Substitutions in a nanobody against the RNA-binding protein KhpA

The target was the RNA-binding protein KhpA from Bacillota: MKELLETIVFALVDEKDQVVITEEEDKDGNTVLKISAAPNDVGRIIGKNGNTITAIRKILRAYAVKQRKRVIVDVL

The starting nanobody, numbered sequentially along its chain, was: QLQLVESGGGLVQAGGSMRLSCAASRNADIGQVGWHRQAPGKQRELVAKIVVDEIFYADSVKGRFTISRDNTKNTVYLQMNSLKVEDTAVYYCAALDVDERRWYWGQGTQVTVSS

Predicted complex (target, then binder):
Amino acid sequence: MKELLETIVFALVDEKDQVVITEEEDKDGNTVLKISAAPNDVGRIIGKNGNTITAIRKILRAYAVKQRKRVIVDVL
Amino acid sequence: QLQLVESGGGLVQAGGSMRLSCAASRNADIGQVGWHRQAPGKQRELVAKIVVDEIFYADSVKGRFTISRDNTKNTVYLQMNSLKVEDTAVYYCAALDVDERRWYWGQGTQVTVSS
Repeated sequence: MKELLETIVFALVDEKDQVVITEEEDKDGNTVLKISAAPNDVGRIIGKNGNTITAIRKILRAYAVKQRKRVIVDVL
Repeated sequence: QLQLVESGGGLVQAGGSMRLSCAASRNADIGQVGWHRQAPGKQRELVAKIVVDEIFYADSVKGRFTISRDNTKNTVYLQMNSLKVEDTAVYYCAALDVDERRWYWGQGTQVTVSS
């Protein structure tokens, strides 16, 4: 899941070298992916009306179902 | 330029409740909005935030604090229940304007919880 998110985010941002994605498991067994990026790039990841982050979340949730996992995507 | 104005802070007894408000000066495409707090001598920490369709809380406030958003009023709220002395801090609202790709911060509101 982390590698898929990295591929998507790297395609969206200007400052690829500032992108950090971490993968953790919470107490409820969710996989939590956290995206850190340059301030100007955070808006690109979210997108107008939240459309980009919503699309990213939908893709990752579909991928997680195949792996029998739940995923949460946070933007720092 | 977006302005964020916090209100609702003050003095409250431990175990009490308080509601903070953060009003935005215009209708903006806000992709992320939330509350941070800074206690004396400590670093500013995230309390709660909304990132489009997901809500996140610090572990220290889960179950006690609730963040909500009223888009018709351009306002975000923090309902704080079961307050503890450790919650004493200046609370700051922060929001990301998606179109400007820029963060804005309020000036802060003091919350003081007395034992």

All structures and binding changes described here were computed for each variant, not measured.

The first trial combined Q32L, V51I, F56Y and R101Y. In the binder, Gln32 hydrogen-bonded to the backbone of target Val75, while Val51 lay against Val75 and bonded through its own backbone to target Arg57. Binder Phe56 rested on target Ile72 and Asp74, and binder Arg101 on target Asn40 and Arg44. Versus the parent sequence, meaning the best design so far, the variant was predicted to be the weaker binder. Leu32 exchanged the hydrogen bond for contact with target Ile46, and the other new side chains each touched more of the target. The contacts did not reveal which substitution was responsible.

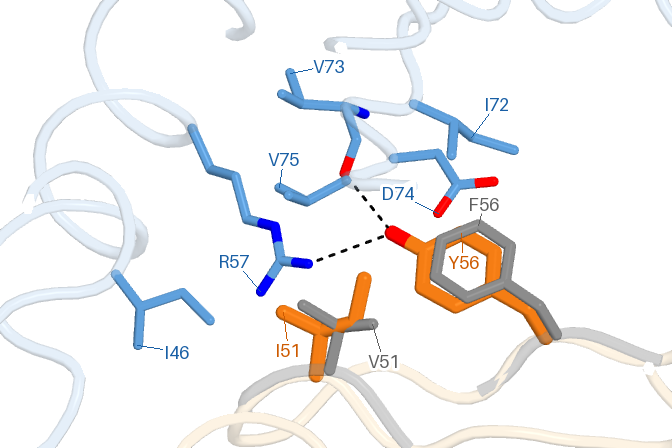
F56Y and V51I are shown near target Arg57, Asp74 and Val75, with old side chains gray, new ones orange and target residues blue. The close-ups each come from a single predicted structure, whose polar contacts are dashed; only those that persist from model to model count as bonds in the text.

The second trial made V52N in CDR2, where the valine sat against target Gly50 and Ile53. The computed effect on binding, judged against the parent sequence, was a reduction. Asn52 kept those neighbors and added a hydrogen bond to target Thr54, which may not have repaid the cost of removing water from a polar amide.

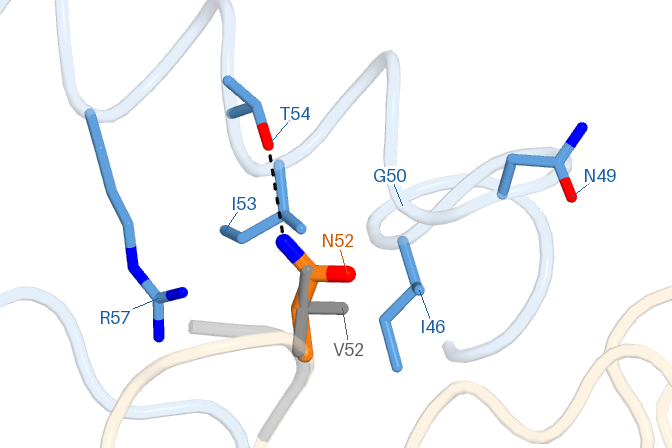
V52N is shown with target Gly50, Ile53 and Thr54.

The third trial joined Q32L, L96F and R101E. Binder Gln32 bonded to the target's Val75 backbone, Leu96 touched its Val42, and Arg101 lay against its Asn40 and positively charged Arg44. According to the prediction, the substitutions made the binder better at holding the target, and all three were carried forward. Leu32 met target Ile46 and Val75, Phe96 spread over target Pro39, Val42 and Gly43, and Glu101 kept only the Asn40 contact. Broader nonpolar packing and relief of charge repulsion could both have contributed.

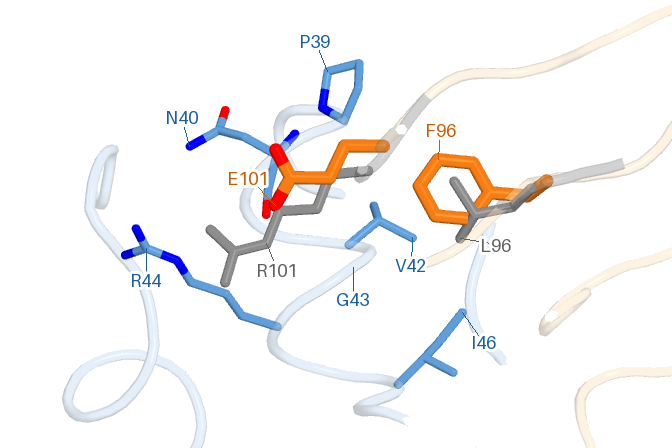
L96F and R101E are shown with target Pro39, Asn40, Val42 and Arg44.

The fourth trial introduced D29Q, K49L and F96V. Binder Asp29 hydrogen-bonded to the backbone of target Asn49, and Phe96 covered the patch around target Val42. Binder Lys49 formed a salt bridge with target Asp74 and a hydrogen bond to the adjacent Val75 backbone. With these substitutions, the binder was expected to grip the target far worse. It could not be placed reliably on the target. Loss of the lysine's polar bonds was a plausible cause, though not an isolated one.

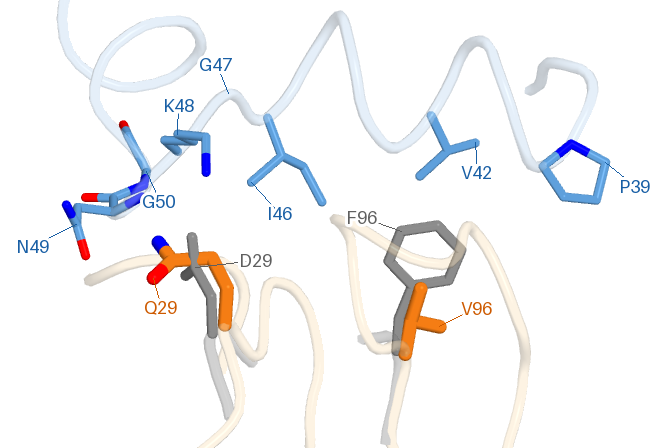
F96V and D29Q are overlaid on the parent's pose near target Val42 and Asn49.

The fifth trial made V52Y, enlarging the side chain that faced target Gly50 and Ile53. Introducing it was predicted to lower binding sharply. Tyr52 left Ile53 for target Ile46 and Asn49, and hydrogen-bonded to the Gly50 backbone. Taken with the asparagine result, this suggested a site suited to a small nonpolar side chain.

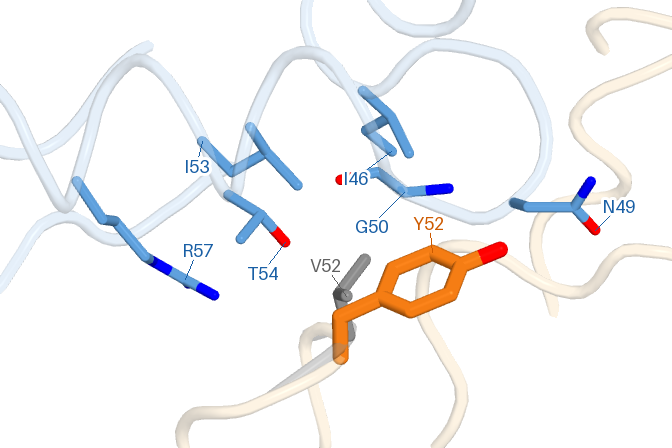
V52Y is shown with target Ile46, Asn49, Gly50 and Ile53.

The sixth trial made L32M in CDR1, where the leucine touched target Ile46 and Val75. Relative to the parent sequence, modelled binding improved, and the substitution was retained. Met32 had the same partners, so the contacts alone did not explain the gain. Its flexible, unbranched chain may have fitted that nonpolar surface more closely.

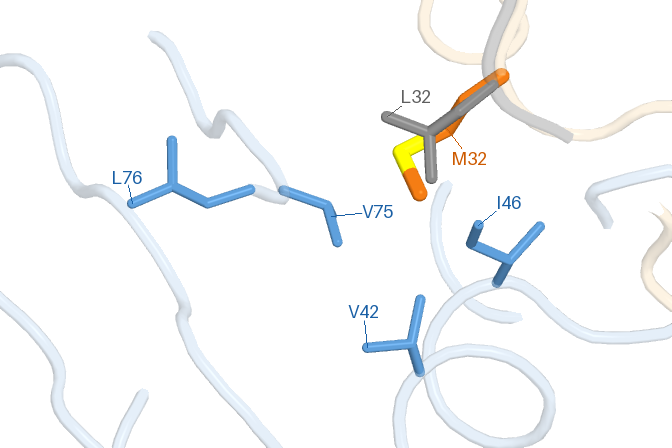
L32M is shown with target Ile46 and Val75.

The seventh trial combined D29Q, K49V, V51K and E101S. The original residues engaged, respectively, the target's Asn49, its Asp74 and Val75, its Arg57 and Val75, and its Asn40. Versus the parent sequence, this variant was predicted to be much the weaker binder, and no dependable arrangement of the complex emerged. Removing the Lys49 salt bridge and bringing a positive charge near target Arg57 were both possible causes.

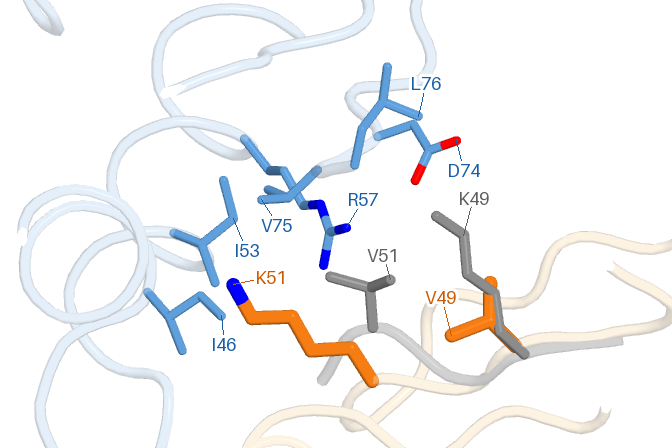
V51K and K49V are overlaid on the parent's pose near target Arg57, Asp74 and Val75.

The eighth trial made F56Y alone, adding a hydroxyl to the CDR2 ring that rested on target Ile72 and Asp74. The computed effect, judged against the parent sequence, was a reduction in binding. Tyr56 preserved the packing and hydrogen-bonded to target Arg57 and the Val73 backbone, while binder Glu54 gained a salt bridge to Arg57. These gains did not account for the result, although partly burying a hydroxyl may have cost more than its bonds returned.

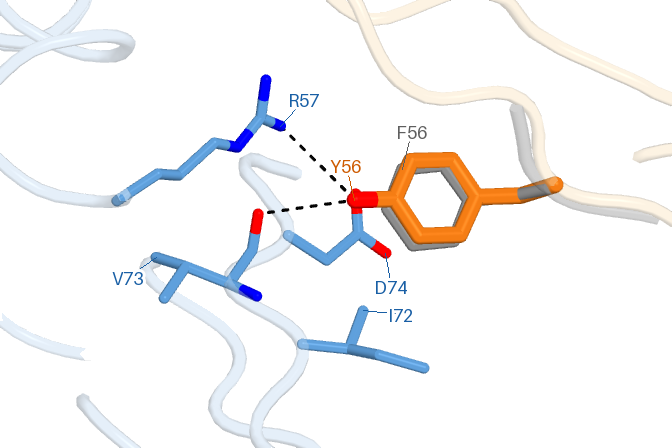
F56Y is shown with target Arg57, Ile72, Val73 and Asp74.

The ninth trial isolated V51I, at the valine that touched target Val75 and bonded through its backbone to target Arg57. According to the prediction, it made the binder worse at holding the target. Ile51 kept these interactions and also pressed against target Arg57 and Asp74. The extra carbon perhaps crowded these charged residues, both salt-bridge partners of the binder.

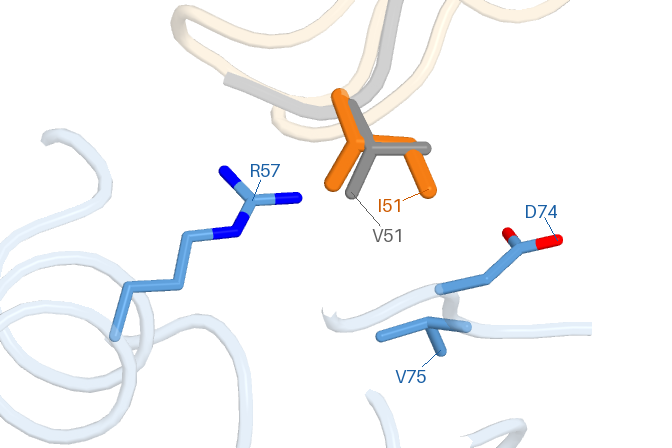
V51I is shown with target Arg57, Asp74 and Val75.

The tenth trial brought together M32Y, V51I, F96V and E101R. Binder Met32 and Val51 shared target Val75, Met32 and Phe96 shared target Ile46, and Glu101 touched target Asn40. With these substitutions, the binder was expected to grip the target worse. Tyr32 only grazed the surface, Val96 reached only target Val42, and Arg101 lay beside the like charge of target Arg44. Thinner nonpolar packing was a likely contributor, as was V51I, which had been unfavorable alone.

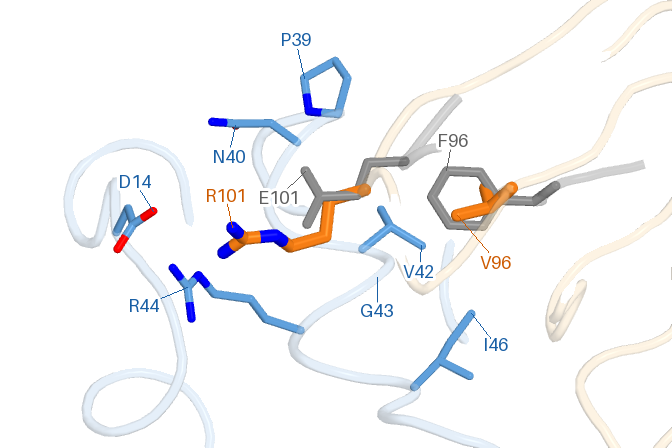
E101R and F96V are shown with target Asn40, Val42 and Arg44.

The eleventh trial comprised M32F, V51Q, D53R and F56E. Binder Asp53 formed a salt bridge with target Arg57, while Met32, Val51 and Phe56 together covered target Ile46, Ile72, Asp74 and Val75. Introducing the set was predicted to lower binding greatly, and it left the binder's position uncertain. Repulsion offered one explanation, since the parent's arrangement would have put Arg53 near target Arg57 and Glu56 near target Asp74.

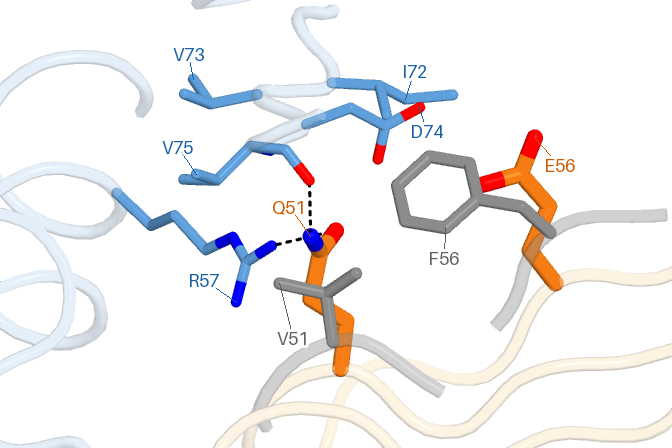
V51Q and F56E are shown with target Arg57, Ile72, Asp74 and Val75.

The twelfth trial made F56Y, F96L, D99S and E101P. Binder Phe56 lay on target Ile72 and Asp74. In CDR3, Phe96 covered target Val42, Gly43 and Ile46, Asp99 formed a salt bridge with target Lys48, and Glu101 touched target Asn40. Relative to the parent sequence, modelled binding deteriorated severely. The binder docked differently, with Leu96 and Pro101 on a surface around target Leu4. Losing a ring and a salt bridge while proline restricted the loop may have undermined the original fit.

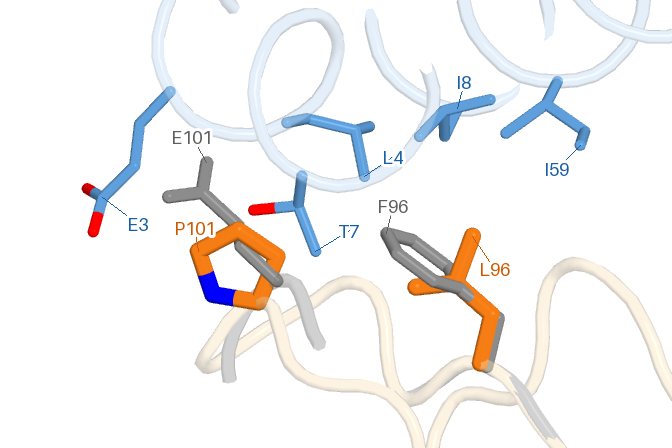
F96L and E101P are shown near target Glu3, Leu4, Thr7 and Ile8, with the parent overlaid on the variant's pose.

The thirteenth trial combined D29Q, V98T and E101T, at residues that contacted target Asn49, Ile46 and Asn40, respectively. According to the prediction, the binder became no better or worse at holding the target, and the parent sequence was kept. Each new residue retained its partner, with Thr98 also reaching target Gly43 and Thr101 target Pro39, while Phe96 lost Gly43. These positions appeared tolerant, although opposing effects could have cancelled.

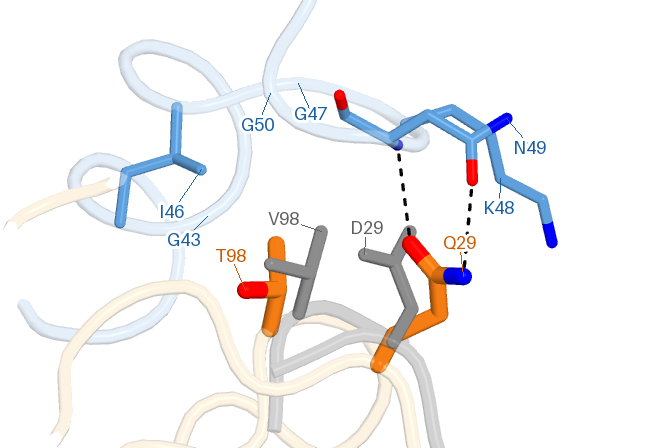
V98T and D29Q are shown with target Gly43, Ile46 and Asn49.

The fourteenth trial introduced I30L, E101R, R102K and W103Y. Of the residues replaced, only Glu101 had a consistent partner, target Asn40. With these substitutions, the binder was expected to grip the target better, and the variant became the parent sequence. Tyr103 lay on target Pro39 and hydrogen-bonded to the backbone of target Leu76, a residue that binder Met32 now also touched. Arg101 bonded to the Asn40 backbone despite the nearby charge of target Arg44, while Leu30 and Lys102 made no lasting contact. The tyrosine offered a plausible explanation, but no variant isolated it.

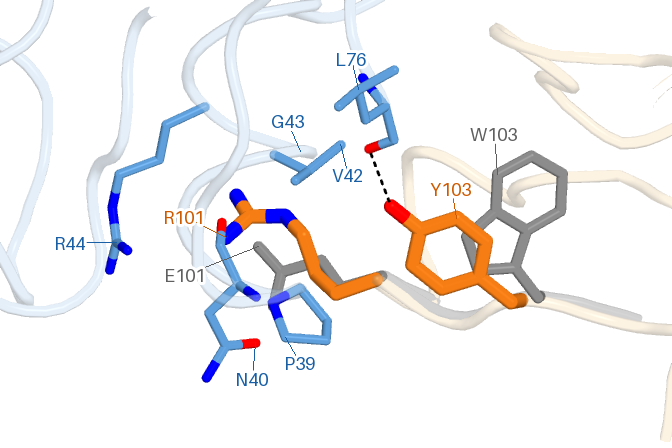
E101R and W103Y are shown with target Pro39, Asn40, Arg44 and Leu76.

The fifteenth trial made E54G, F96M and Y103R. Binder Glu54 leaned on target Arg57 and formed a salt bridge with target Arg61, while Phe96 and Tyr103 both met target Pro39. Versus the parent sequence, the variant was predicted to be a far weaker binder. None of the new residues held a stable contact, which suggested that CDR2 and CDR3 had lost support together.

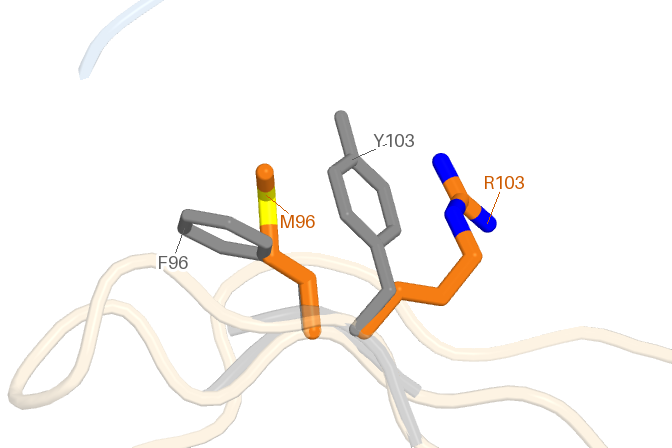
F96M and Y103R are shown with the parent overlaid on the variant's pose, without target residues.

The sixteenth trial made K49H, replacing the CDR2 lysine that bonded to target Asp74 and the Val75 backbone. The computed effect on binding, judged against the parent sequence, was a large reduction, with no well-defined complex. Histidine is shorter and mostly uncharged, so it probably could not supply the same bonds. This agreed with both earlier variants that lacked the lysine.

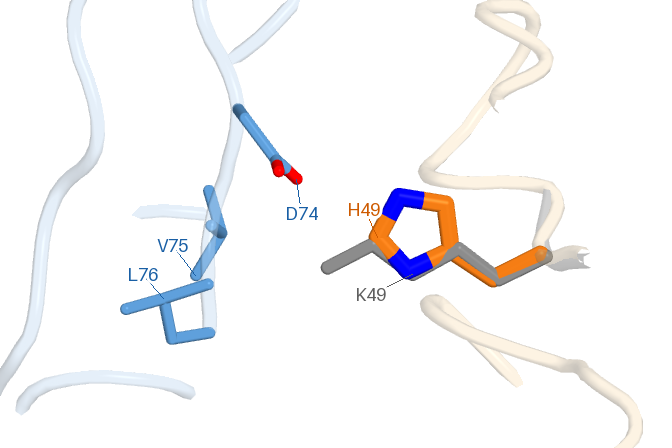
K49H is overlaid on the parent's pose near target Asp74, Val75 and Leu76.

The seventeenth trial made G31I, at a CDR1 glycine that only brushed target Ile46. According to the prediction, it made the binder much worse at holding the target. Ile31 met target Asn49, but binder Asp29 lost its hydrogen bond there, Met32 lost target Leu76, and Phe96 lost target Ile46. The added bulk probably wedged the surfaces apart.

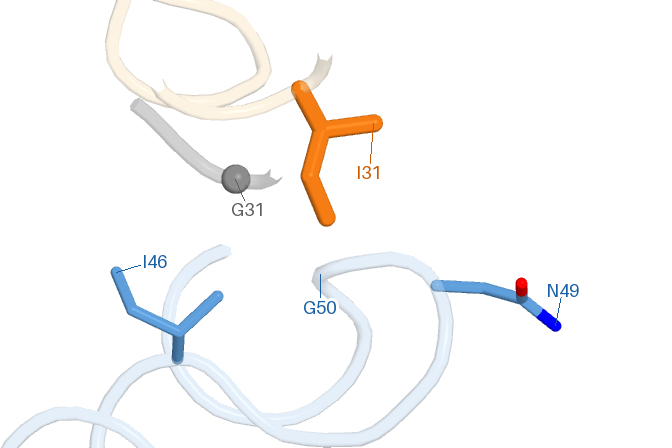
G31I is shown with target Ile46, Asn49 and Gly50.

The eighteenth trial made G31L at the same glycine beside target Ile46. Relative to the parent sequence, modelled binding deteriorated greatly. Leu31 also met target Asn49, the Asp29 hydrogen bond disappeared, and both Met32 and Phe96 lost target Ile46. Because two differently branched side chains behaved alike, the position seemed to depend on glycine's small size or backbone freedom.

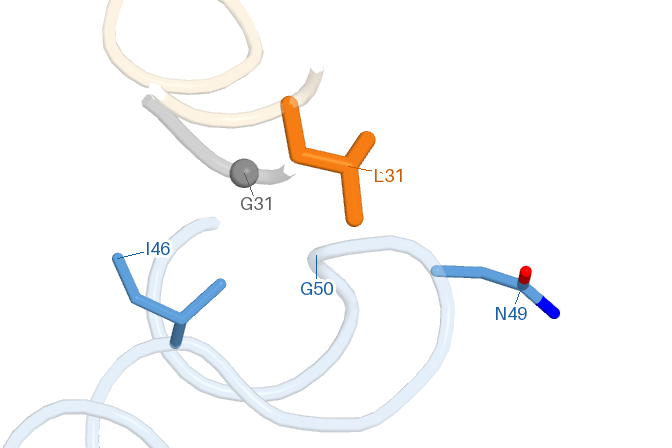
G31L is shown with target Ile46, Asn49 and Gly50.

The best design came from the fourteenth trial and was predicted to bind far better than the starting nanobody, with a confidently modelled interface. It differed from the start by I30L, Q32M, L96F, R102K and W103Y.

Its sequence was: QLQLVESGGGLVQAGGSMRLSCAASRNADLGMVGWHRQAPGKQRELVAKIVVDEIFYADSVKGRFTISRDNTKNTVYLQMNSLKVEDTAVYYCAAFDVDERKYYWGQGTQVTVSS

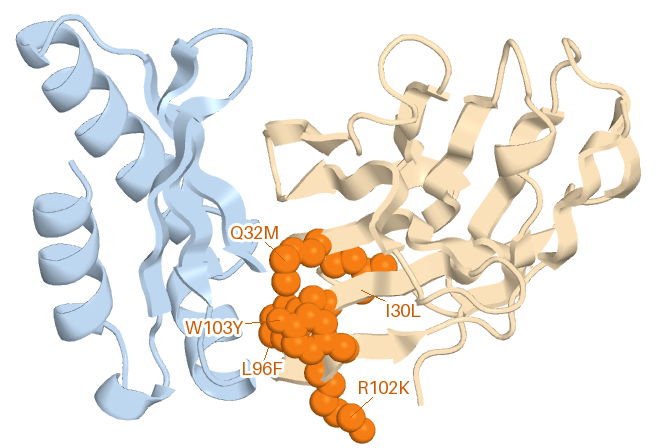
The final complex is shown with the target pale blue, the binder pale orange and the side chains that differ from the start as orange spheres.

Overall, the predictions favored a binder that covered the target's nonpolar surface at Pro39, Val42, Ile46, Val75 and Leu76 with a flexible Met32 and aromatic Phe96 and Tyr103, although the two rings were tested only alongside other substitutions. They also favored complementary charges in CDR2, most clearly Lys49 opposite target Asp74, together with Asp53 and Glu54 opposite target Arg57 and Arg61. Around these charges, the preferred binder residues were compact valines at positions 51 and 52 and phenylalanine at 56, while positions 29, 98 and 101 appeared more permissive. The changes to avoid in the binder were replacing Lys49, adding bulk at Gly31, Val51 or Val52, and trading nonpolar side chains at 52 or 56 for hydrogen-bonding ones, since the added bonds there came with weaker predicted binding.